# Editing a nanobody against an Allomuricauda eckloniae kinase

The surface covered by this nanobody was a stretch of β-strands rich in aromatic side chains, bordered by loops carrying charged and polar residues. It belonged to phosphatidylinositol-4-phosphate 5-kinase from Allomuricauda eckloniae, and the sequence used may represent a single domain.

Target sequence: MIQKQLKHKTAGEYLTFTNAKGSQMHYVGQVKNGKANGFGVAILSTGSRYVGDWKDNQRNGEGSFYWADGEYYTGHYVNDKRSGKGTYHWPNGEKFVGFWKDDERTGEGAFYGKKGDLVASGVWNHDELVVTNKP

Starting nanobody: EVQLVESGGGLVQPGGSLRLSCAASGFTFRMYAMAWFRQAPGKEREFVAESKSFGSTSYGASVVGRFTMSRDDSKNTVYLQMNSLRAEDTAVYYCAARDKVKHDFGGAYWGQGTLVTVSS

Here is the predicted structure of the unmutated complex.
């Protein structure tokens, strides 16, 4: 009954699939050609959760990924990898705001401490701060 | 180039104390969780302690209450104070650094290790 009501209201379908890294996904959302495509929510076997855009069973577009320990990312994805503008949050209030490529911090970015204070900023490459702002 | 250099290992009697250090270079230290692991001969590598940036420290069950990890971001260094040492603490102790953000492929930098021997 609940599933039928969700399909009526959201046009969502249920899928189970395994991503390229071997994680099993329990997906509810838009489907095209038997694959997650459009907006949807997945719960991974690790307890993590993704809410956002999908293309052919891959996270692609805008979305948020929540790890079971309370860390989360909100921003752009390309082919299951963080790519483009995005923010990473820690439960204690720390965050990184900046650009990503292939799951790595790349380009302009800033790390903020738990009081909202700027701790480090500049240009990142392969997760390394290589040009520091305000020396 | 990323480097993690452990020091402070050596021979110590049961019940004694030892302090290990790990000096880090080649990366933005405060962006990394720092950890200690150990590996005894013929055993799998065992988690000892982890210090997250700006705060919390956690310990493996076999060492809680006896070992204390500390972190000095101004010196890019972590320490492991080991008290009440036992023969079973004999191992090569490794310093590790893991980026604070999670990555699908994992990624940790490892030091070369420092030997701690607890023996009469």
């Amino acid at each position: 009954m609940i599933q039928k009501q969700l399909k009526h209201k959201t046009a969502g379908e249920y899928l189970t699939f395994t991503n390229a890294k071997g994680s099993q996904m329990h997906y509810v959302g838009q489907v095209k050609n038997g694959k997650a495509n459009g907006f949807g929510v997945a719960i991974l076997s690790t307890g993590s959760r993704y809410v956002g855009d999908w293309k052919d069973n891959q996270r692609n577009g805008e979305g948020s990924f929540y790890w079971a320990d309370g860390e989360y990312y909100t921003g752009h994805y390309v082919n299951d990898k963080r790519s483009g503008k995005g923010t990473y949050h820690w439960p204690n209030g720390e965050k990184f705001v900046g650009f990503w490529k292939d799951d790595e911090r790349t380009g302009e970015g800033a790390f903020y401490g738990k009081k909202g204070d700027l701790v480090a900023s500049g240009v990142w490459n392969h997760d390394e701060l290589v040009v520091t702002n305000k020396p | 180039e990323v480097q993690l250099v452990e020091s402070g290992g050596g021979l110590v009697q049961p019940g004694g104390s030892l302090r290990l250090s790990c000096a880090a270079s080649g990366f933005t230290f405060r962006m990394y969780a720092m950890a200690w692991f150990r590996q005894a001969p013929g055993k799998e590598r065992e988690f000892v302690a982890e210090s997250k940036s700006f705060g919390s420290t956690s310990y493996g069950a076999s060492v809680v209450g006896r070992f204390t990890m500390s972190r000095d971001d101004s010196k890019n260094t972590v320490y492991l104070q080991m008290n009440s040492l036992r023969a079973e603490d004999t191992a090569v102790y490794y310093c590790a650094a893991r980026d604070k953000v999670k990555h699908d492929f994992g990624g940790a930098y490892w030091g070369q290790g420092t030997l701690v021997t607890v023996s009469s």

Every structure and binding change here was predicted by a computational model, and none was measured. In each round, a script edited the best design so far, called the template. Numbering runs sequentially along each chain and follows no antibody scheme.

## Round 1

The first edits changed lysine 100 to aspartate and lysine 102 to arginine in CDR3, the binder's third binding loop. The starting nanobody could not be placed reliably on the target, so neither lysine had known partners.

The pair was flagged for a possible affinity loss and dropped. The variant's placement was also uncertain, leaving no contacts to explain the result.

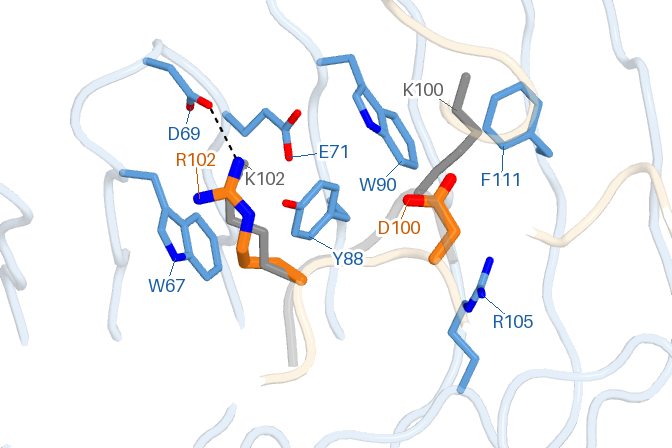
Lysine 100 to aspartate and lysine 102 to arginine, with old side chains gray, new ones orange, and target residues including Trp67, Trp90 and Arg105 blue. The close-ups each come from a single predicted structure, whose polar contacts are dashed; only those that persist from model to model count as bonds in the text.

## Round 2

Phenylalanine 54 to asparagine in CDR2 came with lysine 100 to leucine in CDR3. Neither original residue had dependable contacts.

With these edits, the binder was predicted to grip the target less well, and the template stayed. No trustworthy binding position emerged, so the cause remained unclear.

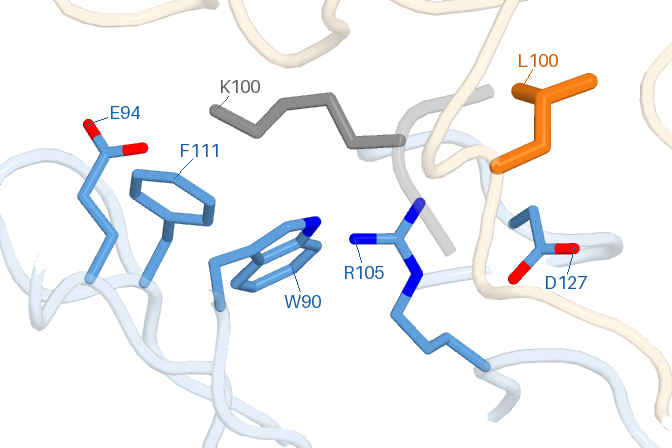
Lysine 100 to leucine, with target residues including Trp90, Glu94 and Phe111.

## Round 3

This round changed lysine 102 to glutamate and histidine 103 to glutamine, CDR3 neighbours with no established partners.

The variant was computed as likely looser than the template and set aside. The loop had become more negative, but without a reliable complex the loss could not be tied to any target residue.

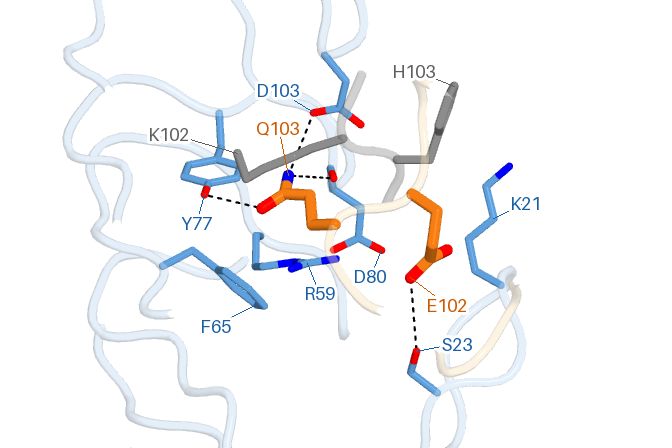
Lysine 102 to glutamate and histidine 103 to glutamine, with the old binder laid onto the new pose and target residues including Arg59, Phe65 and Tyr77.

## Round 4

The only edit was glycine 55 to aspartate in CDR2. The glycine offered no side chain, and its position relative to the target was unresolved.

The prediction flagged a large affinity gain, and the variant became the template. The binder now had a credible placement, with its Asp55 forming a salt bridge to target Lys114. Pairing a new carboxylate with this loop lysine probably helped anchor the nanobody in one orientation.

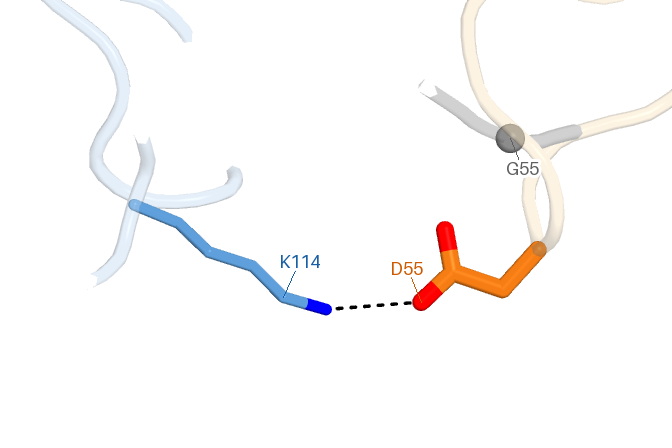
Glycine 55 to aspartate, with target Lys114.

## Round 5

Lysine 100 to leucine was tried alone. In the template, this CDR3 lysine lay against target Trp90, made a backbone hydrogen bond to it, and formed a salt bridge with target Glu94.

With leucine, the modelled grip was far worse, so Lys100 was kept. The binder no longer settled into a dependable position. Lysine can lay its hydrocarbon stem along an aromatic ring while its charged tip reaches an acid, and the shorter, uncharged leucine presumably could not fill that combined role.

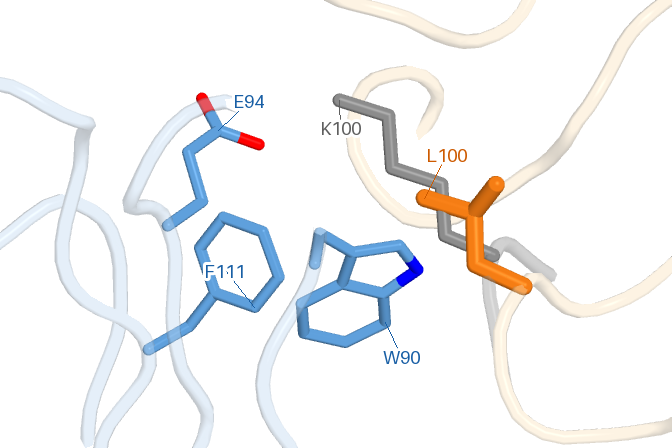
Lysine 100 to leucine, with target Trp90, Glu94 and Phe111.

## Round 6

Valine 101 to isoleucine was paired with histidine 103 to arginine in CDR3. The valine rested on target Tyr88, Trp90 and Arg105. The histidine lay against target Trp67 and hydrogen-bonded to it and to Tyr88.

The variant was predicted to bind more tightly than the template and replaced it. Ile101 kept the valine's partners and also reached target Trp100. Arg103 stayed against Trp67 but exchanged the hydrogen bonds for salt bridges with target Asp69 and Glu71. Fuller aromatic packing and better charge matching were both plausible reasons, and this round did not separate them.

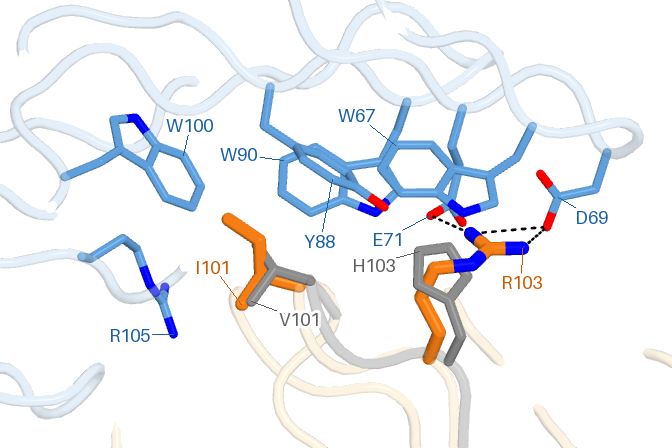
Valine 101 to isoleucine and histidine 103 to arginine, with target residues including Trp67, Asp69, Glu71 and Trp100.

## Round 7

Arginine 30 to asparagine in CDR1 accompanied lysine 100 to glutamate in CDR3. The arginine formed a salt bridge with target Asp117 and touched Val119, while the lysine engaged target Trp90 and Glu94.

A large predicted affinity loss was flagged, and both edits were discarded. Asn30 touched target Phe111. Glu100 still lay against Trp90 and hydrogen-bonded to it, but sat near the like charge of target Glu71. Binder Phe54 picked up contacts with target Glu71, Trp90 and Pro91, while the salt bridges from binder Asp55 to target Lys114 and binder Lys102 to target Asp127 disappeared. Charge reversal may have disturbed the wider interface, although the CDR1 edit could have contributed.

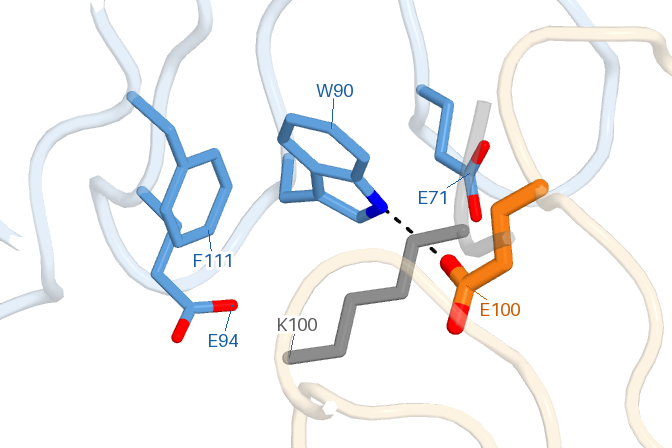
Lysine 100 to glutamate, with target Glu71, Trp90, Glu94 and Phe111.

## Round 8

The edits were threonine 28 to isoleucine in CDR1 and serine 53 to asparagine in CDR2. The threonine only grazed target Val119 and Ala120, and the serine brushed target Asn92.

With this pair, the binder was expected to grip better, and both edits were carried forward. Contacts stayed light, but Ile28 now also reached target Leu129, and Asn53 reached target Glu94. Each longer side chain matched its surroundings, nonpolar for isoleucine and polar for asparagine, though such faint contacts explained little of the gain.

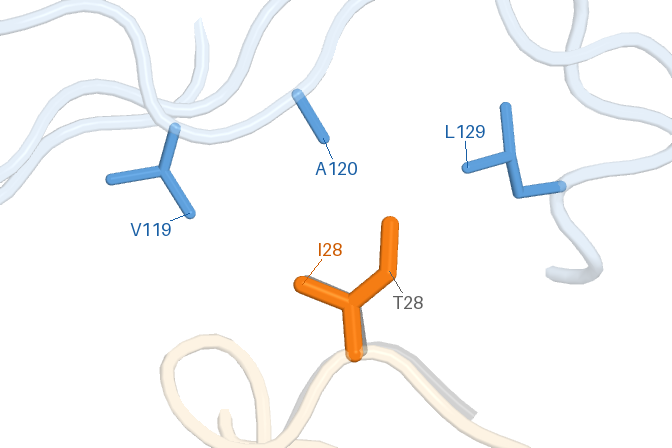
Threonine 28 to isoleucine, with target Val119, Ala120 and Leu129.

## Round 9

Phenylalanine 54 to valine in CDR2 was combined with glycine 107 to tyrosine in CDR3. The phenylalanine leaned on target Lys114, and the glycine had no consistent partner.

The result was modelled as likely tighter and became the template. Val54 only skimmed Lys114, and Tyr107 made no lasting target contact. Elsewhere, binder Ile28 settled against target Ala120, and binder Asn53 packed and hydrogen-bonded with target Asn92, while binder Lys100 lost its backbone hydrogen bond to Trp90. The benefit may have come indirectly from reseating the loops, through either edit or both.

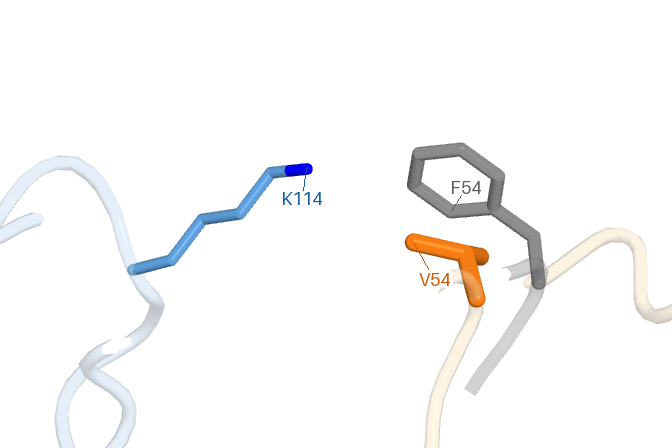
Phenylalanine 54 to valine, with target Lys114.

## Round 10

CDR1 received arginine 30 to leucine and methionine 31 to leucine. The arginine paired with target Asp117 and touched Val119, and the methionine lay against target Phe111 and Trp124.

The prediction flagged essentially no change in affinity, and the template was retained. Leu30 kept Val119 without the salt bridge, Leu31 kept only Phe111, and binder Asn53 lost its packing against target Asn92. Those lost contacts may have mattered little, or the leucines may have compensated in ways the contacts did not reveal.

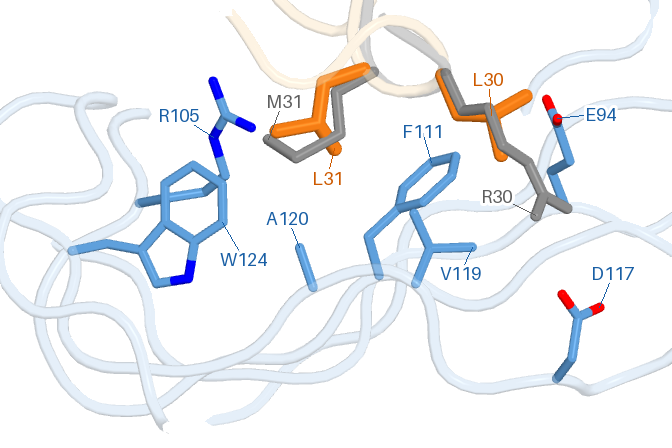
Arginine 30 to leucine and methionine 31 to leucine, with target residues including Phe111, Asp117, Val119 and Trp124.

## Round 11

Aspartate 55 to tyrosine in CDR2 came with aspartate 99 to tyrosine in CDR3. Asp55 sat against target Asn92 and Lys114, with a hydrogen bond to the former and a salt bridge to the latter. Asp99 formed a salt bridge with target Arg105.

With the tyrosines, the predicted grip was far worse, and the aspartates stayed. The binder could no longer be placed with confidence. Replacing small acids with bulky neutral rings probably removed charge anchors and may have crowded the interface, but each edit's share was unknown.

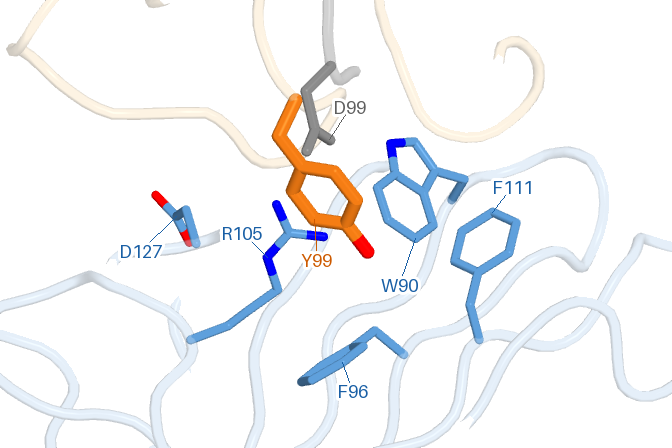
Aspartate 99 to tyrosine, with target residues including Phe96, Arg105 and Phe111.

## Round 12

The CDR3 edits were aspartate 99 to serine and isoleucine 101 to leucine. Asp99 paired with target Arg105, and Ile101 nestled among target Tyr88, Trp90, Phe96, Trp100 and Arg105.

The variant was computed as likely looser than the template and was not kept. Ser99 had no stable partner. Leu101 kept Trp90 and Arg105, adding a backbone hydrogen bond to the latter, but traded its other partners for target Phe111 and Trp124. Binder Lys102 gained a salt bridge with target Glu128, while binder Ile28 and Asn53 lost some packing. Either the missing Arg105 salt bridge or leucine's different branching could have accounted for the decline.

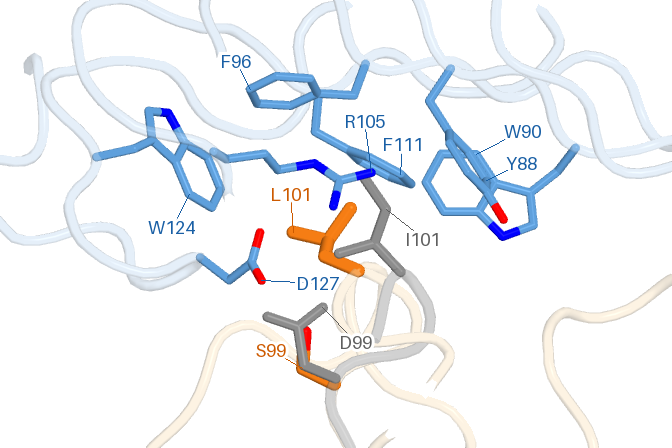
Aspartate 99 to serine and isoleucine 101 to leucine, with target residues including Tyr88, Trp90, Arg105 and Trp124.

## Round 13

Lysine 102 to glycine removed a CDR3 side chain that rested against target Asp127.

The edit was flagged for a possible affinity loss in the model and dropped. Gly102 had no persistent contact, and binder Asn53 lost its packing against target Asn92 and Glu94. The lysine may have supplied useful contact and positive charge near an acid, and glycine may also have made the loop more flexible.

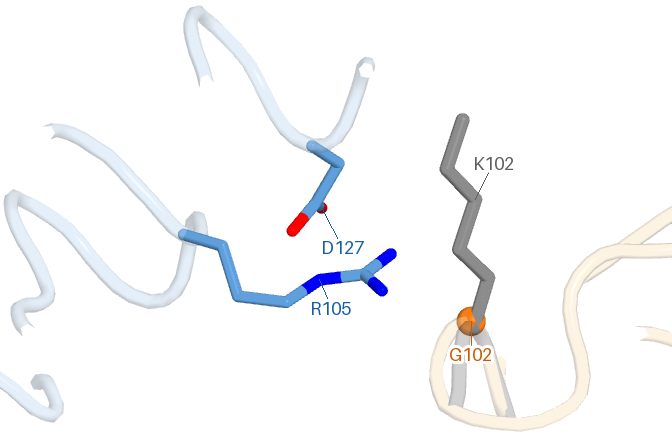
Lysine 102 to glycine, with target Arg105 and Asp127.

## Round 14

Isoleucine 101 to valine and arginine 103 to histidine restored the starting residues at these CDR3 positions. Ile101 occupied the target's aromatic cluster, while Arg103 lay on target Trp67 and paired with Asp69 and Glu71.

With these reversions, the binder was predicted to grip far worse, and the template stood. The binder shifted on the surface. Val101 lacked the contact with target Phe96, and His103 hydrogen-bonded to target Asp127. Binder Lys102 moved to Trp67 and Asp69, binder Asp99 approached the like charge of Asp127, and binder Ile28 and Asn53 lost contacts. This suggested that Ile101 and Arg103 together held CDR3 in register.

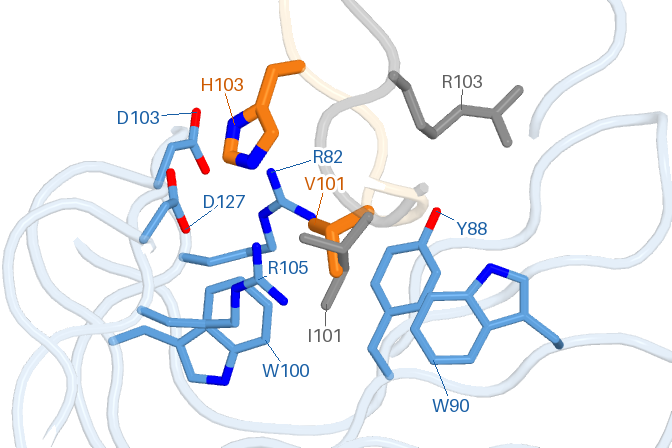
Isoleucine 101 to valine and arginine 103 to histidine, with target residues including Tyr88, Trp90, Trp100 and Asp127.

## Round 15

Arginine 103 to methionine was made alone in CDR3. The arginine combined packing against target Trp67 with salt bridges to Asp69 and Glu71.

The variant was modelled as likely looser than the template, so Arg103 remained. Met103 left those partners and touched target Asp127 instead. A long, flexible side chain was apparently insufficient without the positive charge that suited this acidic patch.

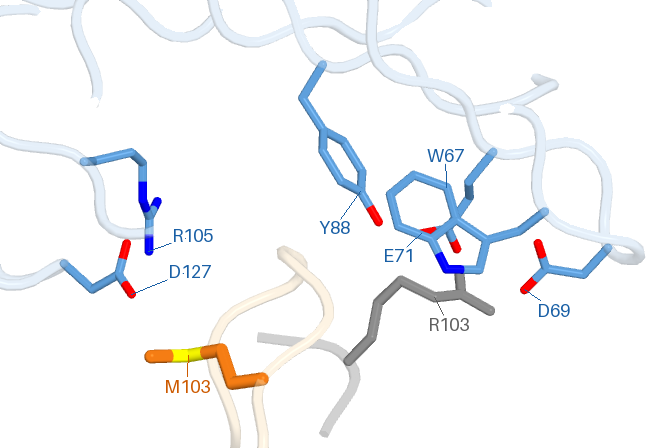
Arginine 103 to methionine, with target residues including Trp67, Asp69, Glu71 and Asp127.

## Round 16

Aspartate 99 to methionine replaced the CDR3 residue that formed a salt bridge with target Arg105.

The prediction flagged a large affinity loss, and the edit was discarded. No reliable binding position remained. The tyrosine and serine variants had also fared worse, but this edit isolated the position and supported the inference that a small acid facing Arg105 helped seat the loop.

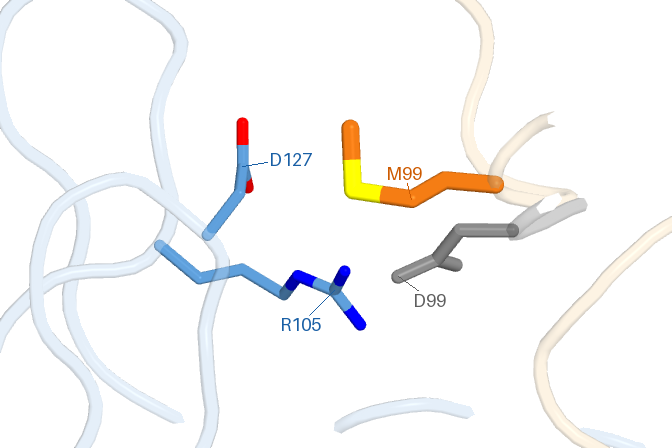
Aspartate 99 to methionine, with target Arg105 and Asp127.

## The best design and what the target favored

The template from round 9 was the best overall, with a confidently modelled interface and far better predicted binding than the start. It carried threonine 28 to isoleucine, serine 53 to asparagine, phenylalanine 54 to valine, glycine 55 to aspartate, valine 101 to isoleucine, histidine 103 to arginine and glycine 107 to tyrosine.

Final nanobody: EVQLVESGGGLVQPGGSLRLSCAASGFIFRMYAMAWFRQAPGKEREFVAESKNVDSTSYGASVVGRFTMSRDDSKNTVYLQMNSLRAEDTAVYYCAARDKIKRDFGYAYWGQGTLVTVSS

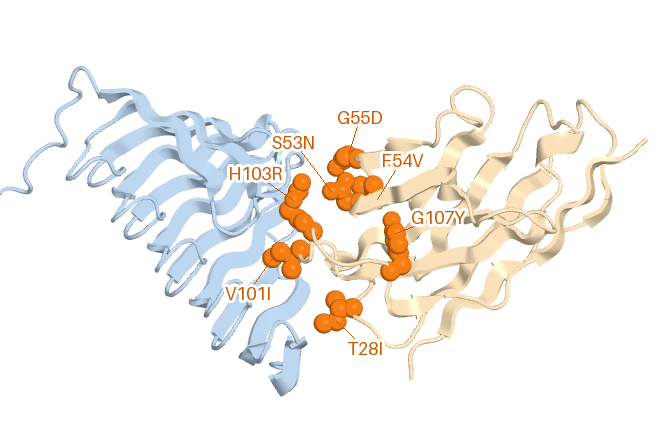
The whole final complex, with the target pale blue, the binder pale orange and side chains that differ from the start as orange spheres.

The predictions favored a binder that filled the target's aromatic centre and matched the charges around it. In CDR3, that meant a branched hydrophobic Ile101 among the rings and an acidic Asp99 facing target Arg105. It also meant long, positive side chains: Lys100 at target Trp90 and Glu94, Lys102 beside target Asp127, and Arg103 at target Trp67, Asp69 and Glu71.

In CDR2, Asp55 facing target Lys114 gave the clearest single gain. Polar Asn53 hydrogen-bonded to target Asn92 and Glu94, and the unedited Lys52 paired with target Asp69 and Glu71. CDR1 supplied packing through Ile28, Arg30 and Met31, and tolerated leucines at 30 and 31 together. The predictions argued against making positions 99, 100 or 103 hydrophobic, stripping the side chain from 102, or bringing binder acids close to the target's own.